Researcher: I have a nanobody (VHH) aimed at a DUF961 domain-containing protein from Lactobacillaceae. Residue numbers simply count along each chain.
Target: MELKFVAPNIDKTFGHLFFGSLKRELSEGDRDNRKVVSRTYELFSDVQKDDNIEITVPAKKGEKGETIEVDSPVMIVNPRIATVGYRIGDQGFVRYICNADDIIPV
Starting design: QVQLVESGGGLVQPGGSLRLSCAASGFTLSDYISGWFRQDPGKEREFVAALTRDGSTAAYADSVKGRFTISRDNAKNTLYLQMNNPKPEDTAVYYCARQERDLYSVGPGFFDYWGQGTQVTVSS

Backbone model:
């Protein structure tokens, strides 16, 4: 897998983002001390309308994973964007991977 | 011409308070998402806080949440950063900034106009 960073015009990459769903949680520790360390959310963009946009943020102590209403606009703190290529059959596609410090409902 | 001028920096004791001001001219501040950043020498600018156009939503870096408050006075066309309970690690040059386009992503690469900065030093 080859990761590529998005081109310098990053504001065209995201535009306005809207909450979709919680996709996954990453946990660490052994079976006696497991805790969630990050959560990955699916977002929808008004600029990248056909792309699957996922954002991963650190989990905060005591924080629940789904506190944001579907389709509500969200603000993203310090996003760091990369692209990942993948295939369905013989067709190639691009997915955006984003890590950020926080996601805040607007 | 667009200008942002920070003021209010200086020396502050840990546990005290300080309020930074950013006077905007050449545009109406409430038409844009605006915010505060800070920078240590030799490091990249770090996000501190941002405020939506209507002032209804504020975003904060985790390191300042609960201690700093961003606000705006539309009549004075001025953005503020209230710094309560500052710590030595808050020592930096603080910059006011504005986006050109309404973006819900906040970070150094998402802001287009910047002030000259004001130094804040928190004694150890």
């Amino acid at each position: 897998m080859e990761l590529k960073f998005v081109a310098p015009n990053i504001d065209k990459t995201f535009g306005h983002l809207f909450f979709g769903s919680l996709k996954r949680e990453l946990s660490e520790g052994d079976r006696d001390n497991r805790k969630v360390v990050s959560r990955t959310y699916e977002l929808f963009s008004d600029v990248q309308k056909d792309d699957n946009i996922e954002i991963t943020v650190p989990a905060k102590k005591g924080e629940k994973g789904e506190t944001i209403e579907v389709d509500s606009p969200v603000m993203i703190v310090n996003p760091r964007i990369a692209t990942v290529g993948y295939r369905i059959g013989d067709q190639g596609f691009v997915r955006y991977i984003c890590n950020a410090d926080d996601i805040i409902p607007v | 011409q667009v200008q942002l001028v920070e003021s209010g920096g200086g020396l502050v004791q840990p546990g005290g308070s300080l309020r930074l001001s950013c006077a905007a001219s050449g545009f109406t501040l409430s038409d844009y998402i605006s915010g505060w950043f800070r920078q240590d020498p030799g490091k990249e600018r770090e996000f501190v806080a941002a405020l939506t156009r209507d002032g209804s939503t504020a975003a904060y870096a985790d390191s300042v949440k609960g201690r700093f408050t961003i606000s705006r006075d539309n009549a004075k066309n001025t953005l503020y950063l209230q710094m309560n309970n500052p710590k030595p690690e808050d020592t930096a040059v603080y910059y006011c900034a504005r986006q050109e386009r309404d973006l819900y992503s906040v970070g150094p690469g998402f802001f287009d106009y910047w002030g000259q900065g004001t130094q804040v030093t928190v004694s150890s």
How does the starting design sit?

Modeller: Mostly on its CDR3. In the model, binder Y104 and V106 pair backbone to backbone with the target strand around I76. Y104 also covers target H16, P73, V74 and V106, while binder V106 covers M75 and V77. S105 and F110 rest on P79, and L103 lies against D11. At the framework edge, binder D62 and K65 form salt bridges with target K60 and D102. All of this, poses and outcomes alike, is computed by a model judging the interface; nothing has been measured.

Researcher: Start with L103E. L103 lies against target D11. Does the mutation make this binder stickier to the target?

Modeller: No, the prediction is much less sticky, and the current lead stays. The model finds no placement for E103 that it trusts. Putting an acid near acidic D11 may be part of the cost.

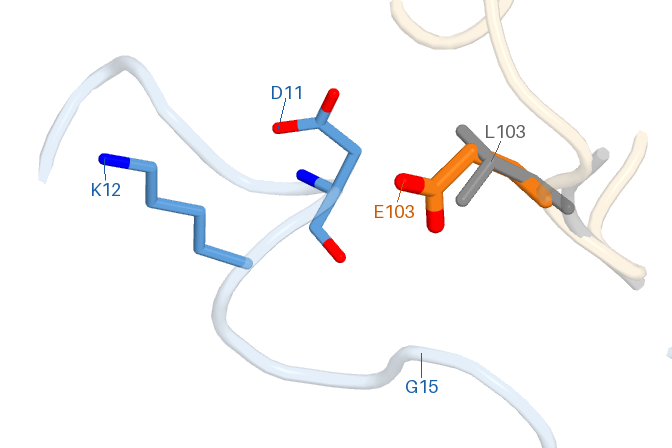
L103E, with the old side chain gray, the new one orange and target D11, K12 and G15 blue, laid onto the earlier design's pose. The close-ups each come from a single predicted structure, whose polar contacts are dashed; the text follows the consensus of the predictions, so the two can differ.

Researcher: V106 packs against target M75 and V77, and its backbone bonds to I76 and N78. How does the V106L variant compare with the current lead in affinity for the target?

Modeller: It is predicted to fall far short, so the lead is unchanged. No reliable pose emerges for L106. Both side chains are greasy and leucine is only slightly larger, so the contacts don't explain so large a drop.

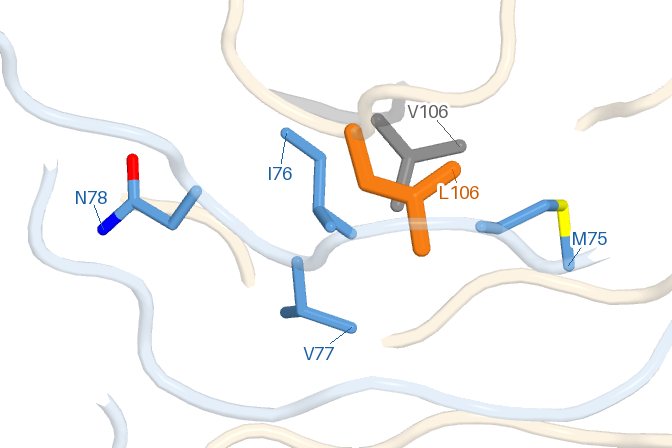
V106L beside target M75, I76, V77 and N78.

Researcher: What is the expected binding outcome of T57W with D102T? T57 rests on target V106, and the binder's D102 makes a backbone hydrogen bond to H16.

Modeller: Probably much diminished binding; the lead holds. Neither new residue settles into a dependable position. Tryptophan is far bulkier than threonine, and D102T removes a negative charge. Either could hurt, and this pair can't separate them.

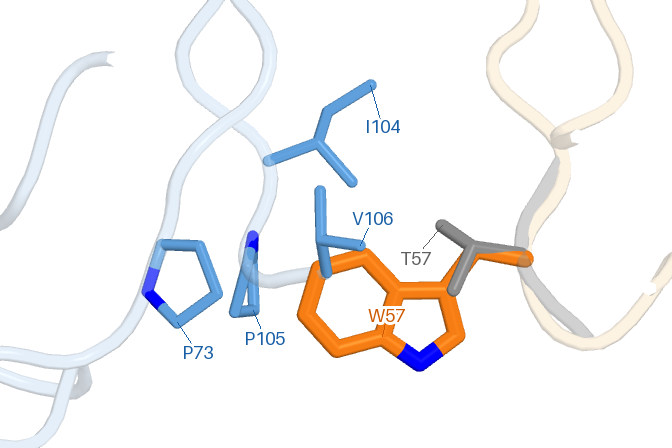
T57W near target P73, I104, P105 and V106, laid onto the earlier design's pose.

Researcher: I am working through a panel, and it includes T57W with Y104S. T57 sits on target V106; Y104 covers H16, P73, V74 and V106 and pairs with I76 through its backbone. Does the pair make the binder stick better to the target?

Modeller: No, it is predicted to make binding much worse, and the lead stays. The model can't place W57 or S104 with any confidence. Serine has no ring to cover what the tyrosine covered, a likely loss, but T57W is there too, so the blame can't be assigned.

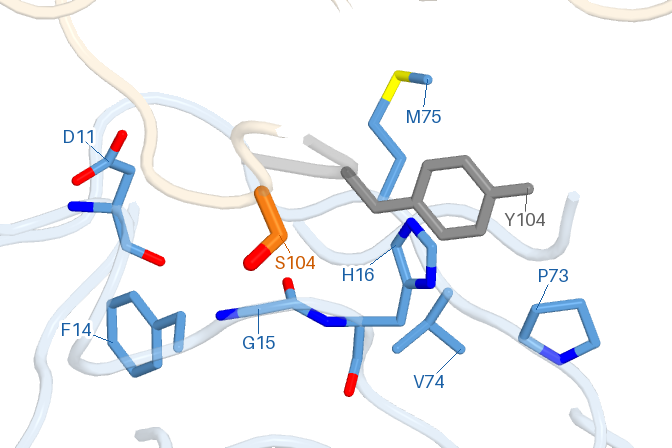
Y104S near target D11, F14, G15, H16, P73, V74 and M75, laid onto the earlier design's pose.

Researcher: Does V106Y with P108H make the binder stickier? V106 has its M75 and V77 packing and its backbone bonds to I76 and N78; P108 only brushes N78.

Modeller: No, much less sticky by prediction, so the lead is kept. Again there is no trustworthy pose. Tyrosine is much larger than valine and may not fit, but the two mutations came together.

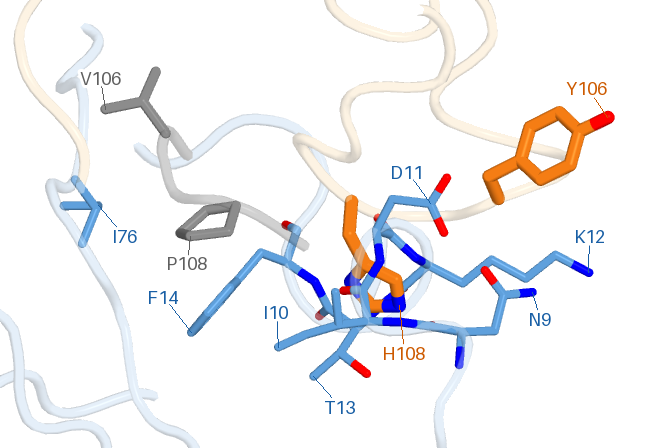
V106Y and P108H near target N9, I10, D11, K12, T13, F14 and I76, laid onto the earlier design's pose.

Researcher: Back to L103, the residue against target D11. How does the L103I variant compare with the current lead in affinity?

Modeller: It is predicted to fall far short, and the lead stands. I103 finds no settled position. Isoleucine is as greasy as leucine and the same size, so the contacts give no clear reason.

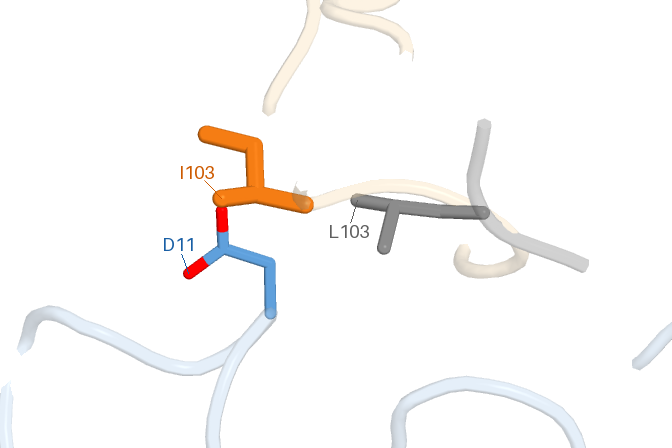
L103I near target D11, laid onto the earlier design's pose.

Researcher: What is the expected outcome of S105L with V106L? S105 rests on P79; V106 packs on M75 and V77 and bonds through its backbone to I76 and N78.

Modeller: Probably improved binding, and this variant becomes the current lead. L105 reaches I76 as well as P79. L106 covers M75, I76 and V77 and keeps both backbone partners. T52, T57 and Y104 now touch M75 too. The extra greasy surface likely helps. V106L alone was predicted to fail, so it isn't enough by itself, but S105L has not been tried alone.

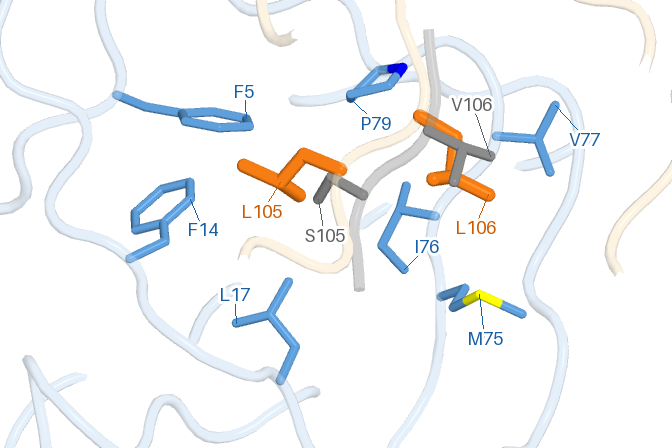
S105L and V106L among target F5, F14, L17, M75, I76, V77 and P79.

Researcher: Next in the panel is T57V with D102E. T57 now packs on M75, and the binder's D102 hydrogen-bonds to H16 through both backbone and side chain. Does the pair make the binder stick better?

Modeller: No, predicted binding stays roughly where it was, so the lead is unchanged. V57 touches M75 and target V106. E102 keeps a hydrogen bond to H16 but loses the backbone one, and the salt bridge from binder R101 to D11 goes. Both swaps are mild: valine is close to threonine in size, and glutamate keeps the negative charge.

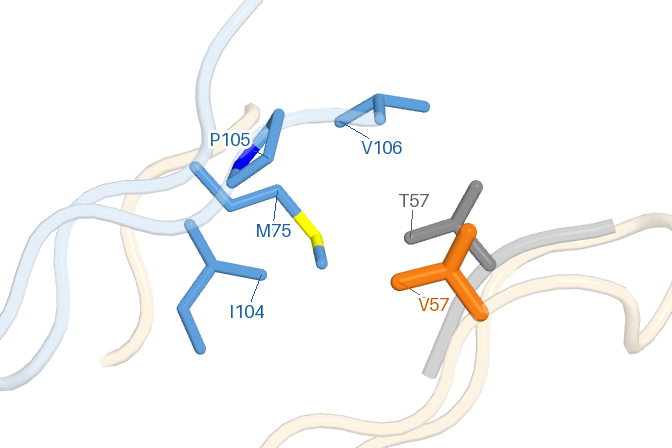
T57V near target M75, I104, P105 and V106.

Researcher: A58 only grazes M75. Does A58T make the binder stickier?

Modeller: No, about equally sticky by prediction, and the lead stays. T58 grazes M75 and I104, little more than before. With so light a contact, a small change probably has little to act on.

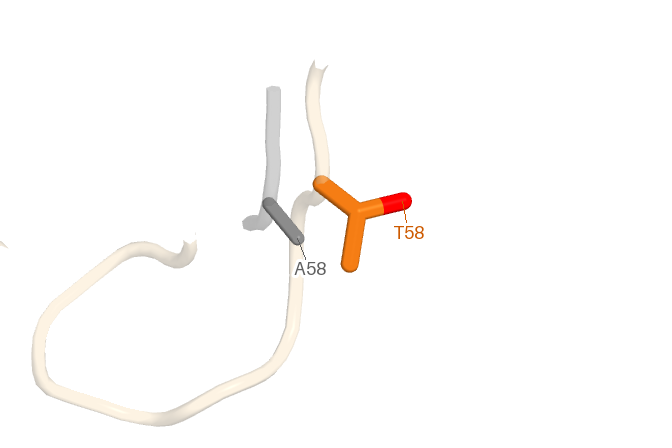
A58T, with no target residue close enough to be drawn.

Researcher: L106 covers M75, I76 and V77, with backbone bonds to I76 and N78. How does the L106T variant compare with the current lead?

Modeller: Its predicted affinity falls far short; the lead is kept. The model has no firm pose for T106. Threonine is smaller and more polar, a likely poor match for that greasy patch.

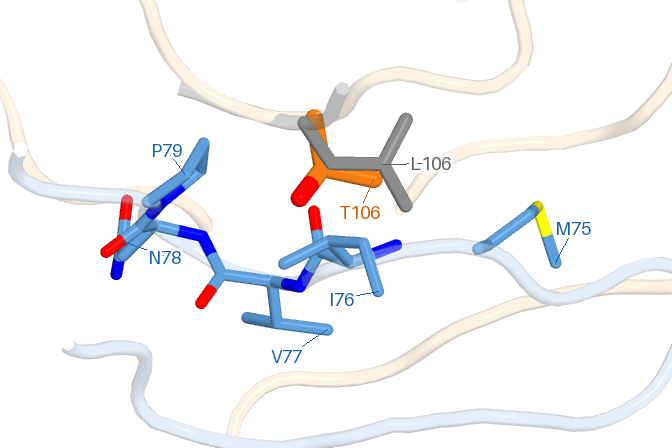
L106T near target M75, I76, V77, N78 and P79, laid onto the earlier design's pose.

Researcher: What is expected of Y104N with L106D? Y104 packs on H16, V74, M75 and target V106 and pairs with I76; L106 is as you just described.

Modeller: Probably much diminished binding, with the lead unchanged. Neither residue gets a credible placement. An amide replaces an aromatic ring and a charge replaces a greasy chain, both likely costly here, though their shares can't be told apart.

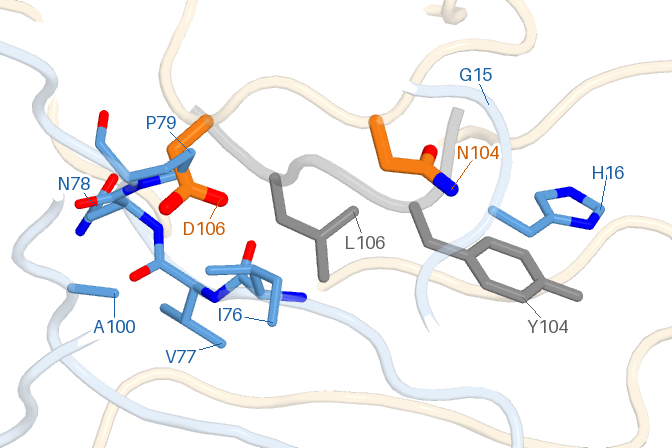
Y104N and L106D near target G15, H16, I76, V77, N78, P79 and A100, laid onto the earlier design's pose.

Researcher: The panel also has R53K with L103E. R53 has no steady target contact, and L103 now only skims G15. Does this pair make the binder stick better?

Modeller: Yes, it is predicted to improve binding, and it becomes the current lead. K53 still touches nothing steadily. E103 packs on T13 and hydrogen-bonds to it and to the backbone of F14 and G15. Y104 and L105 gain L17, and Y104 also pairs with G15. Against that, R101 loses its D11 salt bridge, D102 its backbone bond to H16, and L106 its V77 contact. The polar contacts at 103 probably help, but the mutations came together, and L103E alone failed in the starting design.

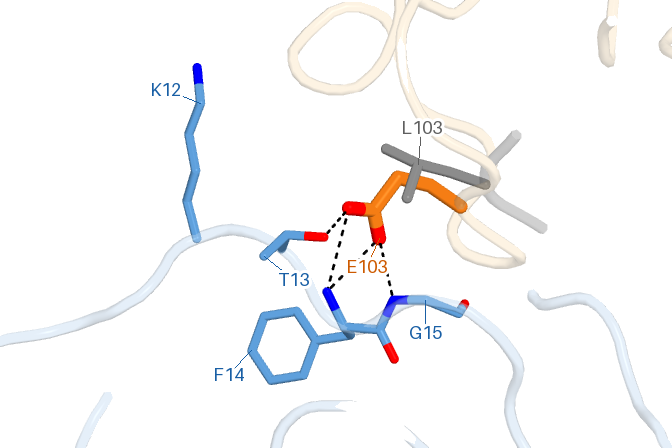
L103E near target K12, T13, F14 and G15.

Researcher: Does E103N make it stickier? E103 holds T13 and the backbone of F14 and G15.

Modeller: No, about equally sticky by prediction, so the lead stays. N103 only skims K12, T13, F14 and G15. Asparagine is uncharged but still polar, which may be enough at this spot.

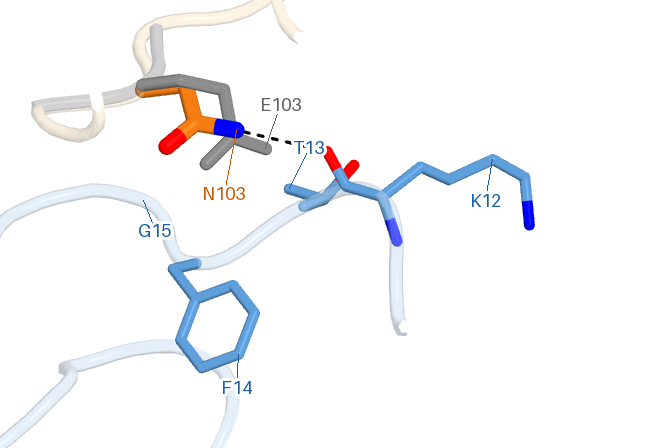
E103N near target K12, T13, F14 and G15.

Researcher: And how does the E103I variant, which replaces those same contacts, compare with the current lead?

Modeller: It is predicted to fall short, and the lead holds. I103 merely skims G15, and Y104 loses L17. Isoleucine's side chain can't hydrogen-bond, which likely matters here.

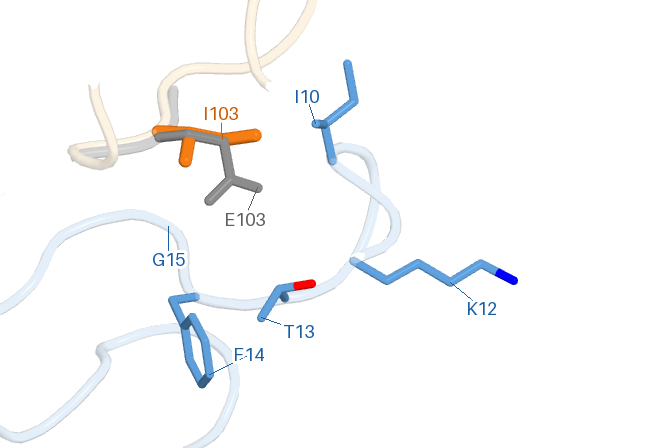
E103I near target I10, K12, T13, F14 and G15.

Researcher: What is the expected outcome of L105F? L105 packs on F14, L17, I76 and P79.

Modeller: Probably improved binding, and this is the new current lead. F105 keeps all four contacts and adds I81, while L106 loses I76. The larger aromatic side chain likely covers more of this greasy pocket.

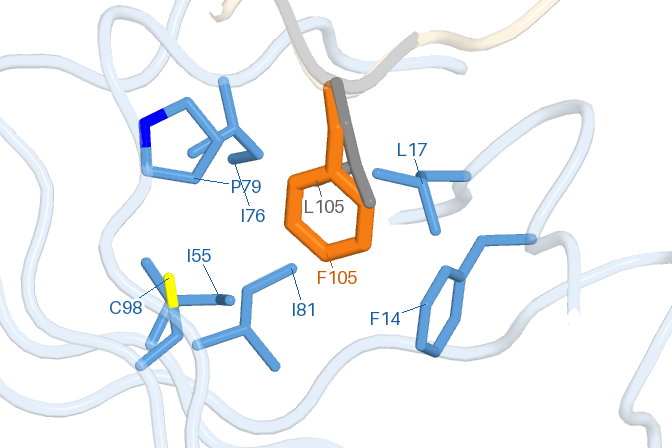
L105F among target F14, L17, I55, I76, P79, I81 and C98.

Researcher: From the panel, A58T with F105L. A58 grazes I104; F105 packs on F14, L17, I76, P79 and I81. Does the pair make the binder stick better?

Modeller: No, it is predicted to make binding worse, so the lead stays. T58 still grazes I104, and L105 touches the same five residues, so the contact pattern doesn't show the loss. A58T was neutral earlier and L105F was a gain, so the smaller side chain at 105 is the likelier cause.

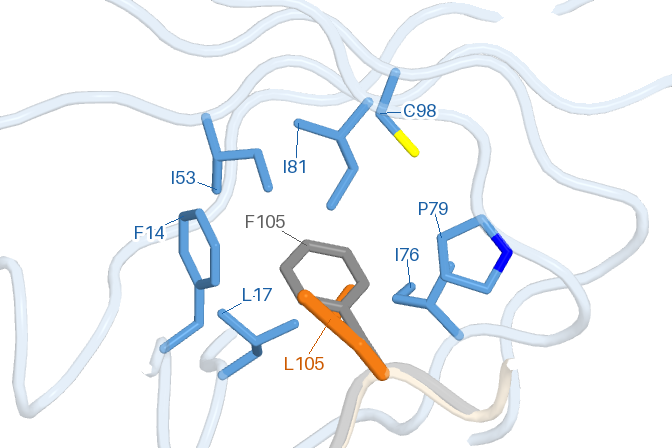
F105L among target F14, L17, I53, I76, P79, I81 and C98.

Researcher: L106 now packs on M75 and bonds through its backbone to I76 and N78. Does L106H make the binder stickier?

Modeller: No, much less sticky by prediction, and the lead is kept. H106 has no pose the model trusts. Histidine is more polar than leucine, probably a poor trade against M75.

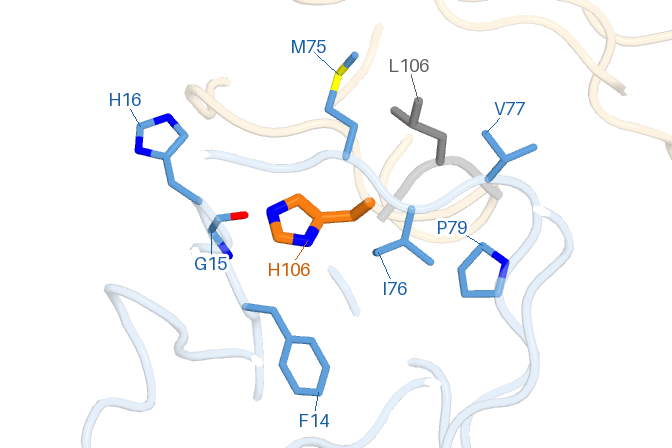
L106H near target F14, G15, H16, M75, I76, V77 and P79, laid onto the earlier design's pose.

Researcher: Which design stands at the end?

Modeller: The L105F variant, predicted to be far better than the starting design. It differs from the start by R53K, L103E, S105F and V106L.
Final design: QVQLVESGGGLVQPGGSLRLSCAASGFTLSDYISGWFRQDPGKEREFVAALTKDGSTAAYADSVKGRFTISRDNAKNTLYLQMNNPKPEDTAVYYCARQERDEYFLGPGFFDYWGQGTQVTVSS

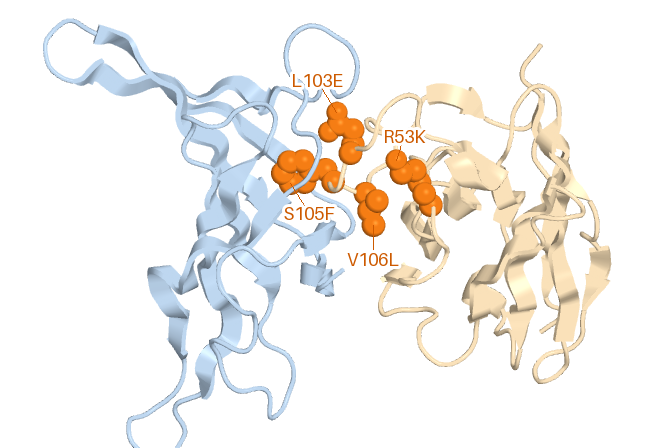
The whole final complex, target pale blue and binder pale orange, with the side chains that differ from the start as orange spheres.

Researcher: What does this target want from a binder?

Modeller: The predictions favor a CDR3 that pairs with the strand around I76 and buries greasy side chains beside it. Position 105 wants a large hydrophobic residue, with phenylalanine ahead of leucine, over F14, L17, I76, P79 and I81. Position 106 suits leucine once 105 is also hydrophobic; threonine and histidine there fare far worse, and aspartate failed in a pair. Keep tyrosine at 104, since both replacements failed, though each had a partner mutation.

Position 103 depends on its surroundings. In the later design a polar side chain, glutamate or asparagine, serves better than isoleucine near T13, F14 and G15, yet glutamate alone failed at the start. At 102 an acid facing H16 looks safe. At 57, threonine or valine is tolerated, while tryptophan appeared only in failing pairs. Position 58 has little influence.

F47 on V77, F110 on F14, P79 and I81, and the salt bridges from D62 to K60 and from K65 to the target's D102 were never varied, so keeping them is sensible but untested. Above all, avoid polar or charged side chains at 106, and don't assume a mutation that fails in one design will fail in the next.